The target is fluoroacetyl-CoA thioesterase from the Terrabacteria group.

Target sequence: MDRQLNVGIQGEARLTVDESNTAIAHGSGTVSVLATPALIALLENAAQNSVAPFLEAGNTTVGTMVNIKHLAATPVGLNVVAVSRLTELDGRRLVFEVEARDEVEVVATGVHERFIIKADSFMKRAANKSKS

Starting nanobody, numbered sequentially along its chain: QVQLVETGGGSVQAGDSLTLSCAASERTSSFSWMGWYRQVPGKEREPVAALLSSGTIKNYADSVEGRFTISRDNAKNTMYLRMSSLKPEDTAVYYCAASHWSRGRGYFDYWGQGTQVTVSS

Folding the sequences together gives this model.
Amino acid sequence: MDRQLNVGIQGEARLTVDESNTAIAHGSGTVSVLATPALIALLENAAQNSVAPFLEAGNTTVGTMVNIKHLAATPVGLNVVAVSRLTELDGRRLVFEVEARDEVEVVATGVHERFIIKADSFMKRAANKSKS
Amino acid sequence: QVQLVETGGGSVQAGDSLTLSCAASERTSSFSWMGWYRQVPGKEREPVAALLSSGTIKNYADSVEGRFTISRDNAKNTMYLRMSSLKPEDTAVYYCAASHWSRGRGYFDYWGQGTQVTVSS
């Protein structure tokens, strides 16, 4: 019997720091370095991509927890790589260890949780908030 | 738009090897991930293997780990699945797939048309 997901599955995502993903651009600070919100989005993207190929049709994941430290600044022009590793699979709950590095050093570490959902059902429930 | 074309399918005997190719109409490095799926008649399509944008991180289904190898040649815009120690259970239509994430536009998934692999005992 084939298993769809395994602990140890790895992910990655990359960005180049430019004017569009700085703290200034995100409104999260006043300096021209990679914004923490953009870095968090990159870490989520790594985790999402790692499991997406192995989900049943119609399923996806949504982020439920982000607990990271942004340890160092990355200036415009440098590349950042985020990596993830699935460390716990508990029903539909997924736990990842995540890390990001620029060309010089580790710039973030932490833990991220995602939950497997059926996209149609999830969106129907979310859309009901607009009608209440 | 993006086209994915599988080649290399065929009929072989148990224990044989076979390599599938997936030619992409755009740069293979631009996808967030590329992968192989397979479908047996009467069953849902299932994942086989995937590689991520760098081409160095690769993940496999349990049933093929140790026997199948996914790889990519960016100069040829082609992904491969090298299948060794083939078993009758590997008989299926094999599809290549890819996903592209574009900021502000979302995810776009692409599928090939499929290529038949038949493994006789």
């Amino acid at each position: 019997m084939d298993r769809q997901l395994n602990v140890g599955i790895q992910g990655e995502a990359r960005l180049t720091v430019d004017e569009s993903n700085t703290a200034i651009a995100h409104g999260s600070g006043t300096v021209s370095v990679l914004a923490t919100p953009a870095l968090i989005a990159l870490l989520e993207n790594a985790a999402q991509n790692s499991v997406a190929p192995f989900l049943e049709a119609g399923n996806t994941t949504v982020g439920t927890m982000v607990n990271i430290k942004h340890l160092a600044a990355t200036p415009v022009g440098l590349n950042v790589v985020a990596v993830s590793r699935l460390t716990e699979l508990d029903g539909r709950r997924l736990v990842f260890e995540v890390e990001a590095r620029d060309e010089v050093e580790v710039v973030a570490t932490g833990v991220h949780e995602r939950f497997i959902i059926k996209a149609d059902s999830f969106m129907k429930r979310a859309a009901n908030k607009s009608k209440s | 738009q993006v086209q994915l074309v599988e080649t290399g399918g065929g009929s072989v005997q148990a224990g044989d090897s076979l390599t599938l190719s997936c030619a992409a109409s755009e740069r293979t490095s631009s996808f967030s991930w590329m992968g192989w799926y397979r479908q047996v008649p009467g069953k849902e399509r299932e994942p086989v293997a995937a590689l991520l944008s760098s081409g160095t991180i690769k993940n496999y289904a349990d049933s093929v780990e140790g026997r199948f190898t996914i790889s990519r040649d960016n100069a040829k815009n082609t992904m491969y699945l090298r299948m060794s120690s083939l078993k009758p259970e590997d008989t299926a239509v094999y599809y290549c797939a890819a996903s592209h994430w574009s900021r502000g536009r979302g995810y776009f998934d692409y599928w090939g048309q499929g290529t038949q692999v038949t493994v006789s005992s």

All structures and binding effects described here were computed rather than measured, and they may be mistaken.

## Step 1: Gly55Arg + Ile57Leu

Gly55Arg + Ile57Leu, both in CDR2, ranked far lower than the starting design, which remained the reference. Gly55 had only grazed the target's Glu12, while Ile57 had rested on Gln10 and Glu12 of the same strand. The variant could not be placed reliably on the target. Lost backbone freedom at 55 or altered branching at 57 could have been responsible.

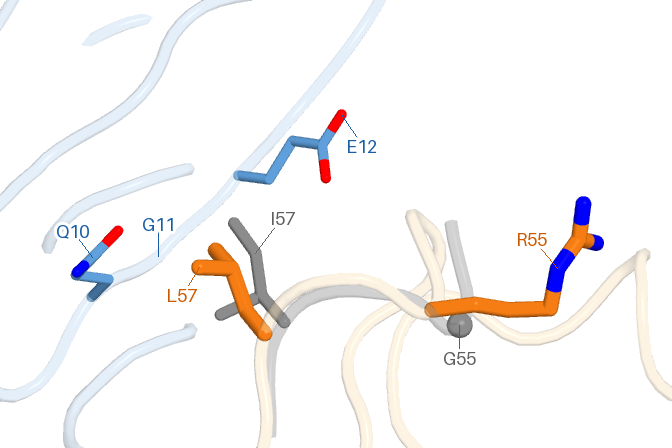
Gly55Arg + Ile57Leu beside the target's Gln10, Gly11 and Glu12, with old side chains gray, new ones orange and target residues blue. Here and below, any dashes link polar atoms that lie close in one sampled model; the discussion ignores those that don't recur across predictions.

## Step 2: Trp33Ile + Asn59Ile

Predicted affinity decreased sharply with Trp33Ile + Asn59Ile, and no dependable complex emerged. Trp33 in CDR1 had covered the target's helical residues Asn49 and Pro53. Asn59 in CDR2 had lain against the target's Ile9 and Phe54 and hydrogen-bonded to the backbone of Gln10. Isoleucine offers neither a broad ring nor a polar amide, so either loss could have mattered.

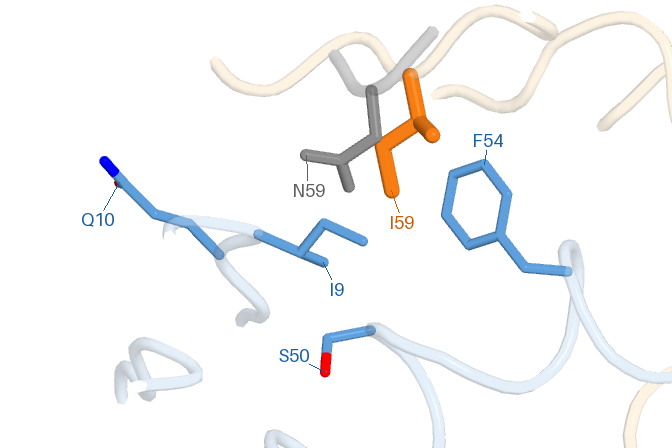
Asn59Ile near the target's Ile9, Gln10 and Phe54.

## Step 3: Leu52Gly

Leu52Gly ranked far below the reference. Leu52, in CDR2, had sat against the target's Gly11 and Glu12, and without its side chain the binding mode became uncertain. The leucine may have helped to seat the loop in this particular design, although no reliable new contacts were available to confirm that.

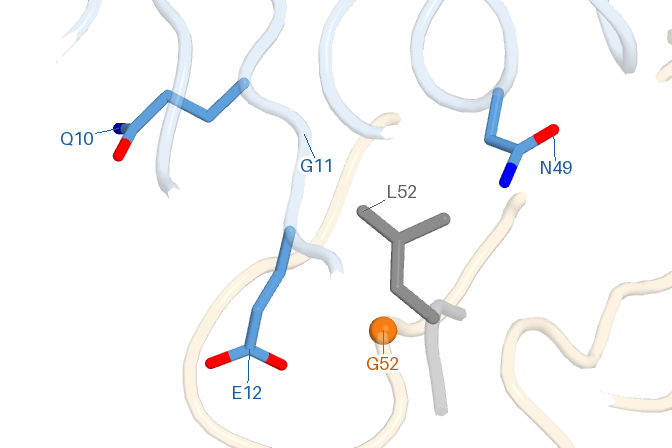
Leu52Gly with the target's Gln10, Gly11, Glu12 and Asn49.

## Step 4: Phe108Arg

Phe108Arg was expected to help, and the variant became the reference. Neither residue at this CDR3 position made lasting contact with the target, but the neighboring Tyr107 gained a contact with the target's Gln48. The benefit was probably indirect: exchanging a hydrophobic ring for a flexible, charged side chain may have changed how CDR3 lay against the helix.

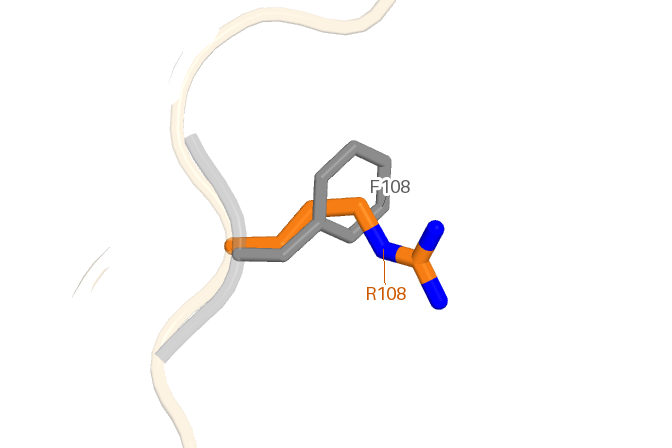
Phe108Arg, with no target residue close enough to be drawn.

## Step 5: Trp33Ile + Tyr107Ser

The pair Trp33Ile + Tyr107Ser was expected to hurt badly. In the reference, Trp33 met the target's Asn49 and Pro53, while Tyr107 hydrogen-bonded to Asn45 and Asn49 and leaned on Gln48. With both rings gone, the model found no convincing arrangement. The helical surface had presumably lost much of its cover, but the blame could not be divided between the replacements.

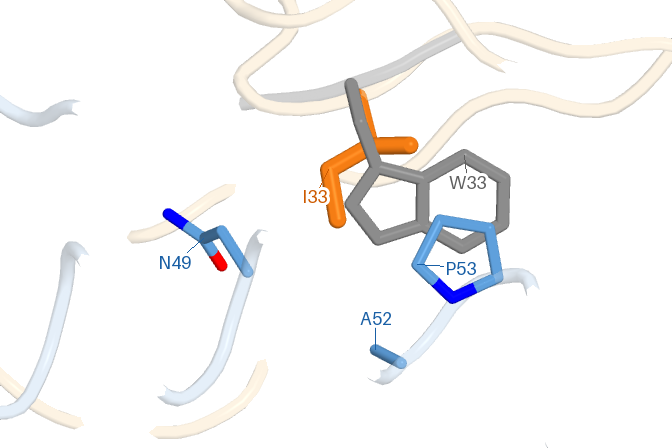
Trp33Ile near the target's Asn49, Ala52 and Pro53, with the variant laid onto the earlier design's pose.

## Step 6: Tyr107Phe

Tyr107Phe left predicted affinity essentially unchanged, and tyrosine was retained. Phenylalanine kept the contact with the target's Gln48 but, lacking a hydroxyl, gave up the hydrogen bonds to Asn45 and Asn49. The ring therefore seemed to matter more than those bonds. Exposed hydrogen bonds often add little because water can satisfy the same groups.

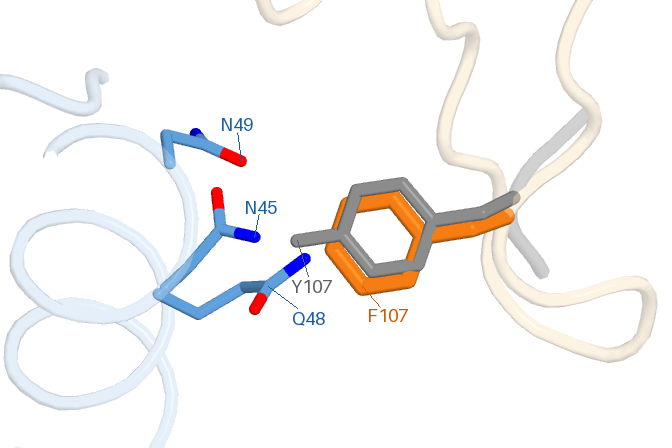
Tyr107Phe beside the target's Asn45, Gln48 and Asn49.

## Step 7: Ser32Gly

With Ser32Gly, the design ranked much lower and had no trustworthy placement on the target. Ser32 in CDR1 had only brushed the target's Asn49, too little contact to explain so large an effect. Glycine may have loosened the backbone immediately before Trp33.

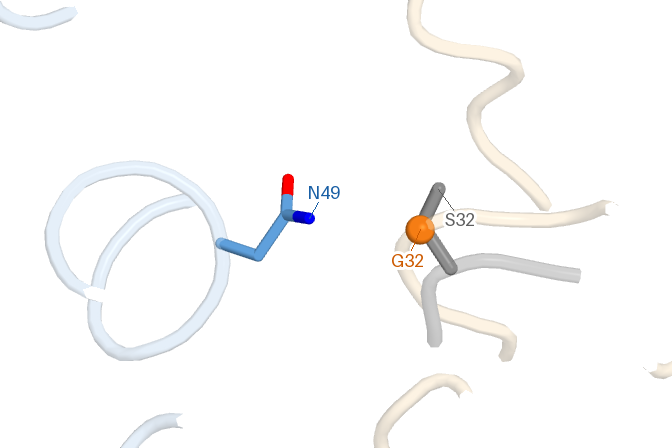
Ser32Gly near the target's Asn49.

## Step 8: Leu52Arg

Leu52Arg greatly decreased predicted affinity. In this reference, Leu52 touched the target's Asn49 as well as Gly11 and Glu12, lying between strand and helix. Arginine might in principle have paired with Glu12, yet no reliable complex formed in the model. Its long, charged side chain was probably hard to accommodate there.

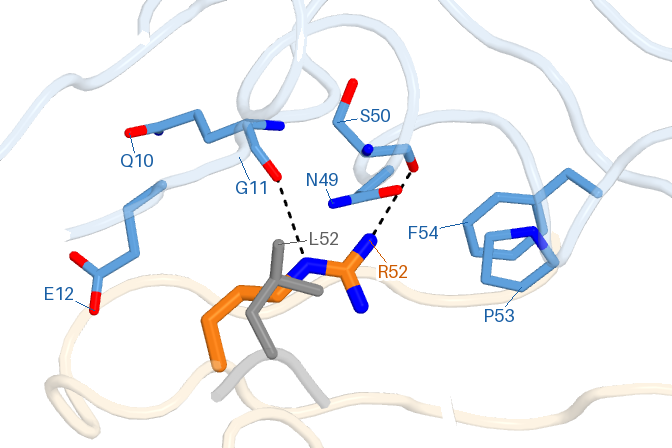
Leu52Arg among target residues including Gly11, Glu12, Asn49 and Pro53.

## Step 9: Tyr107Arg

Tyr107Arg ranked lower than the reference. The tyrosine's hydrogen bonds to the target's Asn45 and Asn49 disappeared, and the arginine merely skimmed the target's Gln48 and Ala52. The binder's Leu52 also lost its contact with Asn49. Since phenylalanine had managed without the hydrogen bonds, the likelier cause was the loss of a flat ring against Gln48.

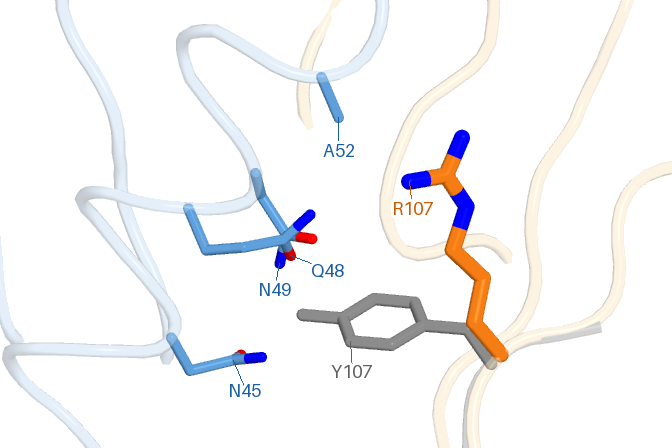
Tyr107Arg with the target's Asn45, Gln48, Asn49 and Ala52.

## Step 10: Leu52Gly

Leu52Gly, now made in the design carrying Arg108, greatly increased predicted affinity and gave the new reference. The leucine's contacts with the target's Gly11, Glu12 and Asn49 shrank to a faint touch on Glu12. In exchange, the binder's Ser53 gained a backbone hydrogen bond to Glu12, and Ile57 reached Gly11. Removing bulk apparently let CDR2 settle closer to the strand.

The same replacement had ranked far lower in step 3, when position 108 was still phenylalanine. Its effect thus depended on the rest of the binder, for reasons the contacts did not reveal.

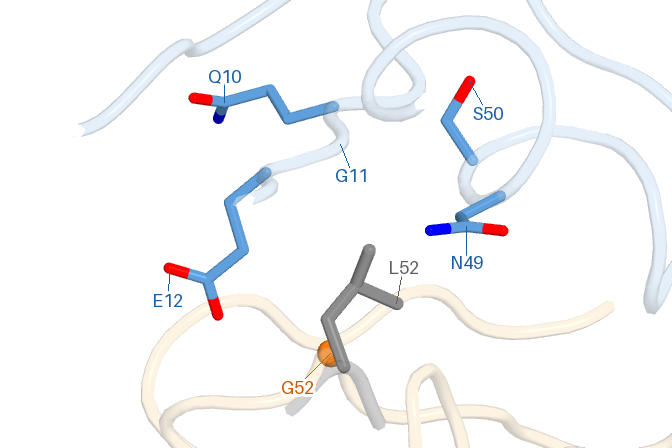
Leu52Gly alongside the target's Gln10, Gly11, Glu12 and Asn49.

## Step 11: Ile57Val + Tyr107Leu

Ile57Val + Tyr107Leu ranked far lower. Valine kept the isoleucine's contacts with the target's Gln10, Gly11 and Glu12, whereas Leu107 made only glancing contact with Gln48 and Asn49 and lacked the tyrosine's hydrogen bonds. In CDR2, Thr56 gained a hydrogen bond to Glu12, but Ser53 lost its backbone bond to that residue. Loss of the ring at 107 was a plausible cause, though a contribution from the shorter valine could not be excluded.

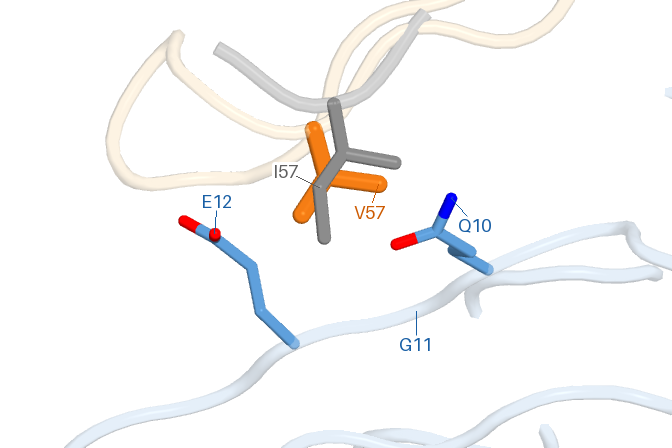
Ile57Val against the target's Gln10, Gly11 and Glu12.

## Step 12: Ser32Ala + Thr56Glu

Predicted affinity increased with Ser32Ala + Thr56Glu, and both were carried into the next reference. Before and after, position 32 barely reached the target's Asn49 and position 56 barely reached Glu12. The contacts did not explain the gain, and neither replacement could be credited alone. Unlike the glycine of step 7, alanine retains a beta carbon, which may have kept CDR1 suitably restrained.

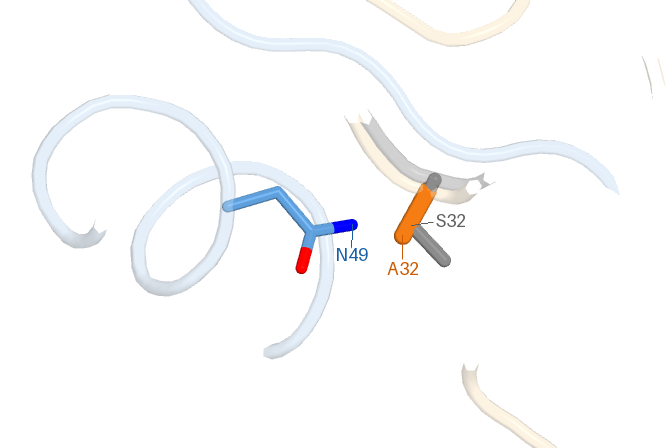
Ser32Ala next to the target's Asn49.

## Step 13: Gly52Ala + Ser54Met

Gly52Ala + Ser54Met ranked about level with the reference and was not adopted. The binder's Ala52 made fuller contact with the target's Glu12 than glycine had. Met54 kept the backbone hydrogen bond to Glu12 and lost the serine's side-chain bond, lying instead along the target's Glu12, Arg14 and Val81.

The binder's Ser53 exchanged its backbone bond to Glu12 for a side-chain bond to that residue's backbone, and Tyr107 shifted its packing from Gln48 to Asn49. Gains and losses may have canceled.

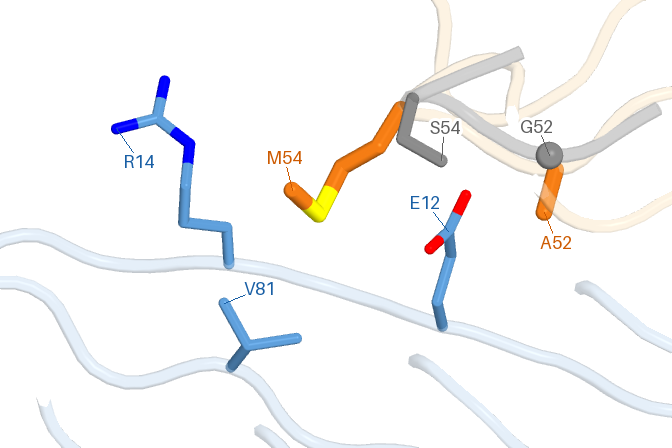
Gly52Ala + Ser54Met near the target's Glu12, Arg14 and Val81.

## Step 14: Ile57Gly

Ile57Gly was expected to hurt severely. Ile57 had spanned the target's Gln10, Gly11 and Glu12, and the glycine variant yielded no credible pose. Because Gly11 has no side chain, it leaves a flat patch of strand that an aliphatic group can cover. Glycine at 57 probably left that patch bare and made CDR2 more flexible.

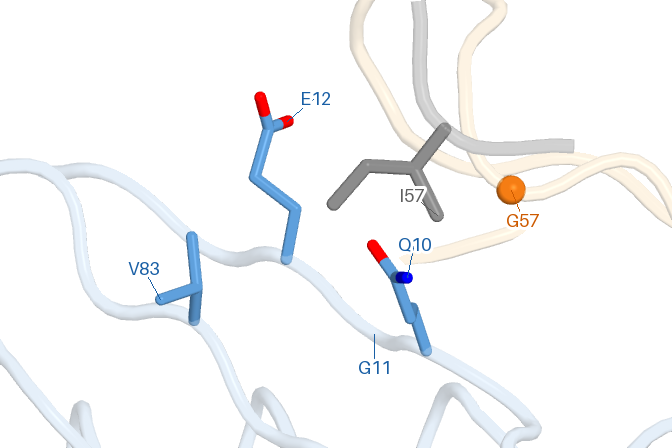
Ile57Gly with the target's Gln10, Gly11, Glu12 and Val83.

## Step 15: Asn59Leu

A large decrease in predicted affinity followed Asn59Leu, and the variant's position on the target was unresolved. Asn59 had combined contact with the target's Ile9 and Phe54 with a hydrogen bond to the Gln10 backbone. Leucine is similar in size but cannot form that bond, so it may have left a backbone group without a partner. The same loss could account for step 2, where isoleucine occupied this position.

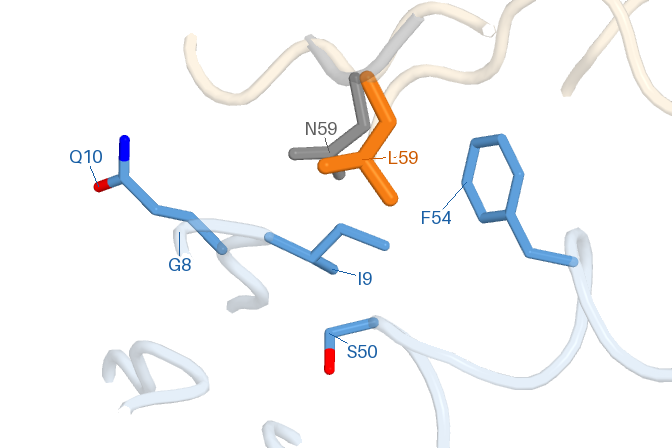
Asn59Leu near the target's Ile9, Gln10 and Phe54, with the variant laid onto the earlier design's pose.

## The resulting design and the target's preferences

The best design was the reference from step 12, carrying Ser32Ala + Leu52Gly + Thr56Glu + Phe108Arg. It ranked far higher than the starting nanobody, and its interface was predicted with confidence.

Final sequence: QVQLVETGGGSVQAGDSLTLSCAASERTSSFAWMGWYRQVPGKEREPVAALGSSGEIKNYADSVEGRFTISRDNAKNTMYLRMSSLKPEDTAVYYCAASHWSRGRGYRDYWGQGTQVTVSS

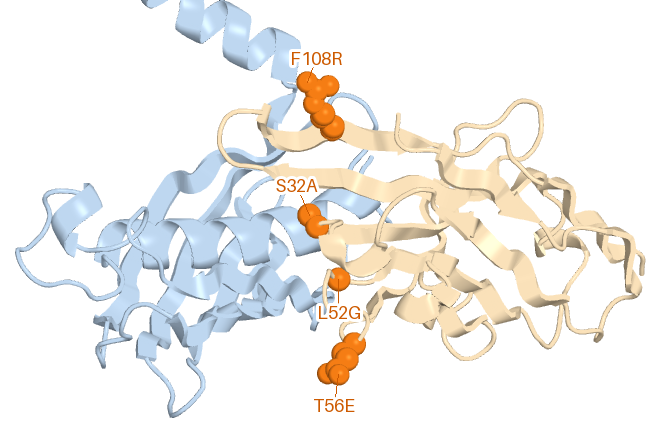
The whole final complex, with the target pale blue, the binder pale orange and the side chains that differ from the start as orange spheres.

Along the target's strand, the predictions favored a close-fitting CDR2: an aliphatic side chain at 57 over Gln10, Gly11 and Glu12, asparagine at 59 for the Gln10 backbone, and hydrogen bonds from Ser53 and Ser54 to Glu12. Glycine was preferred to leucine at 52, but only with Arg108 present. Nearby, the backbone of the binder's Ser29 bonded to the target's Arg14.

On the helical surface, they favored an aromatic ring at 107 against Gln48, with the hydroxyl optional. Trp33 covered the target's Asn49 and Pro53, although it was never replaced alone. The binder's Tyr37, Pro47, Ala50 and Asp62 completed the interface around the target's Pro53, Phe54, Gln4 and Asn6, and were not varied.

The predictions argued against glycine at 32 or 57, arginine at 52 or 107, and leucine in place of Asn59. They also favored attention to positions with little or no target contact, since arginine at 108 and the pairing of Ala32 with Glu56 both raised predicted affinity.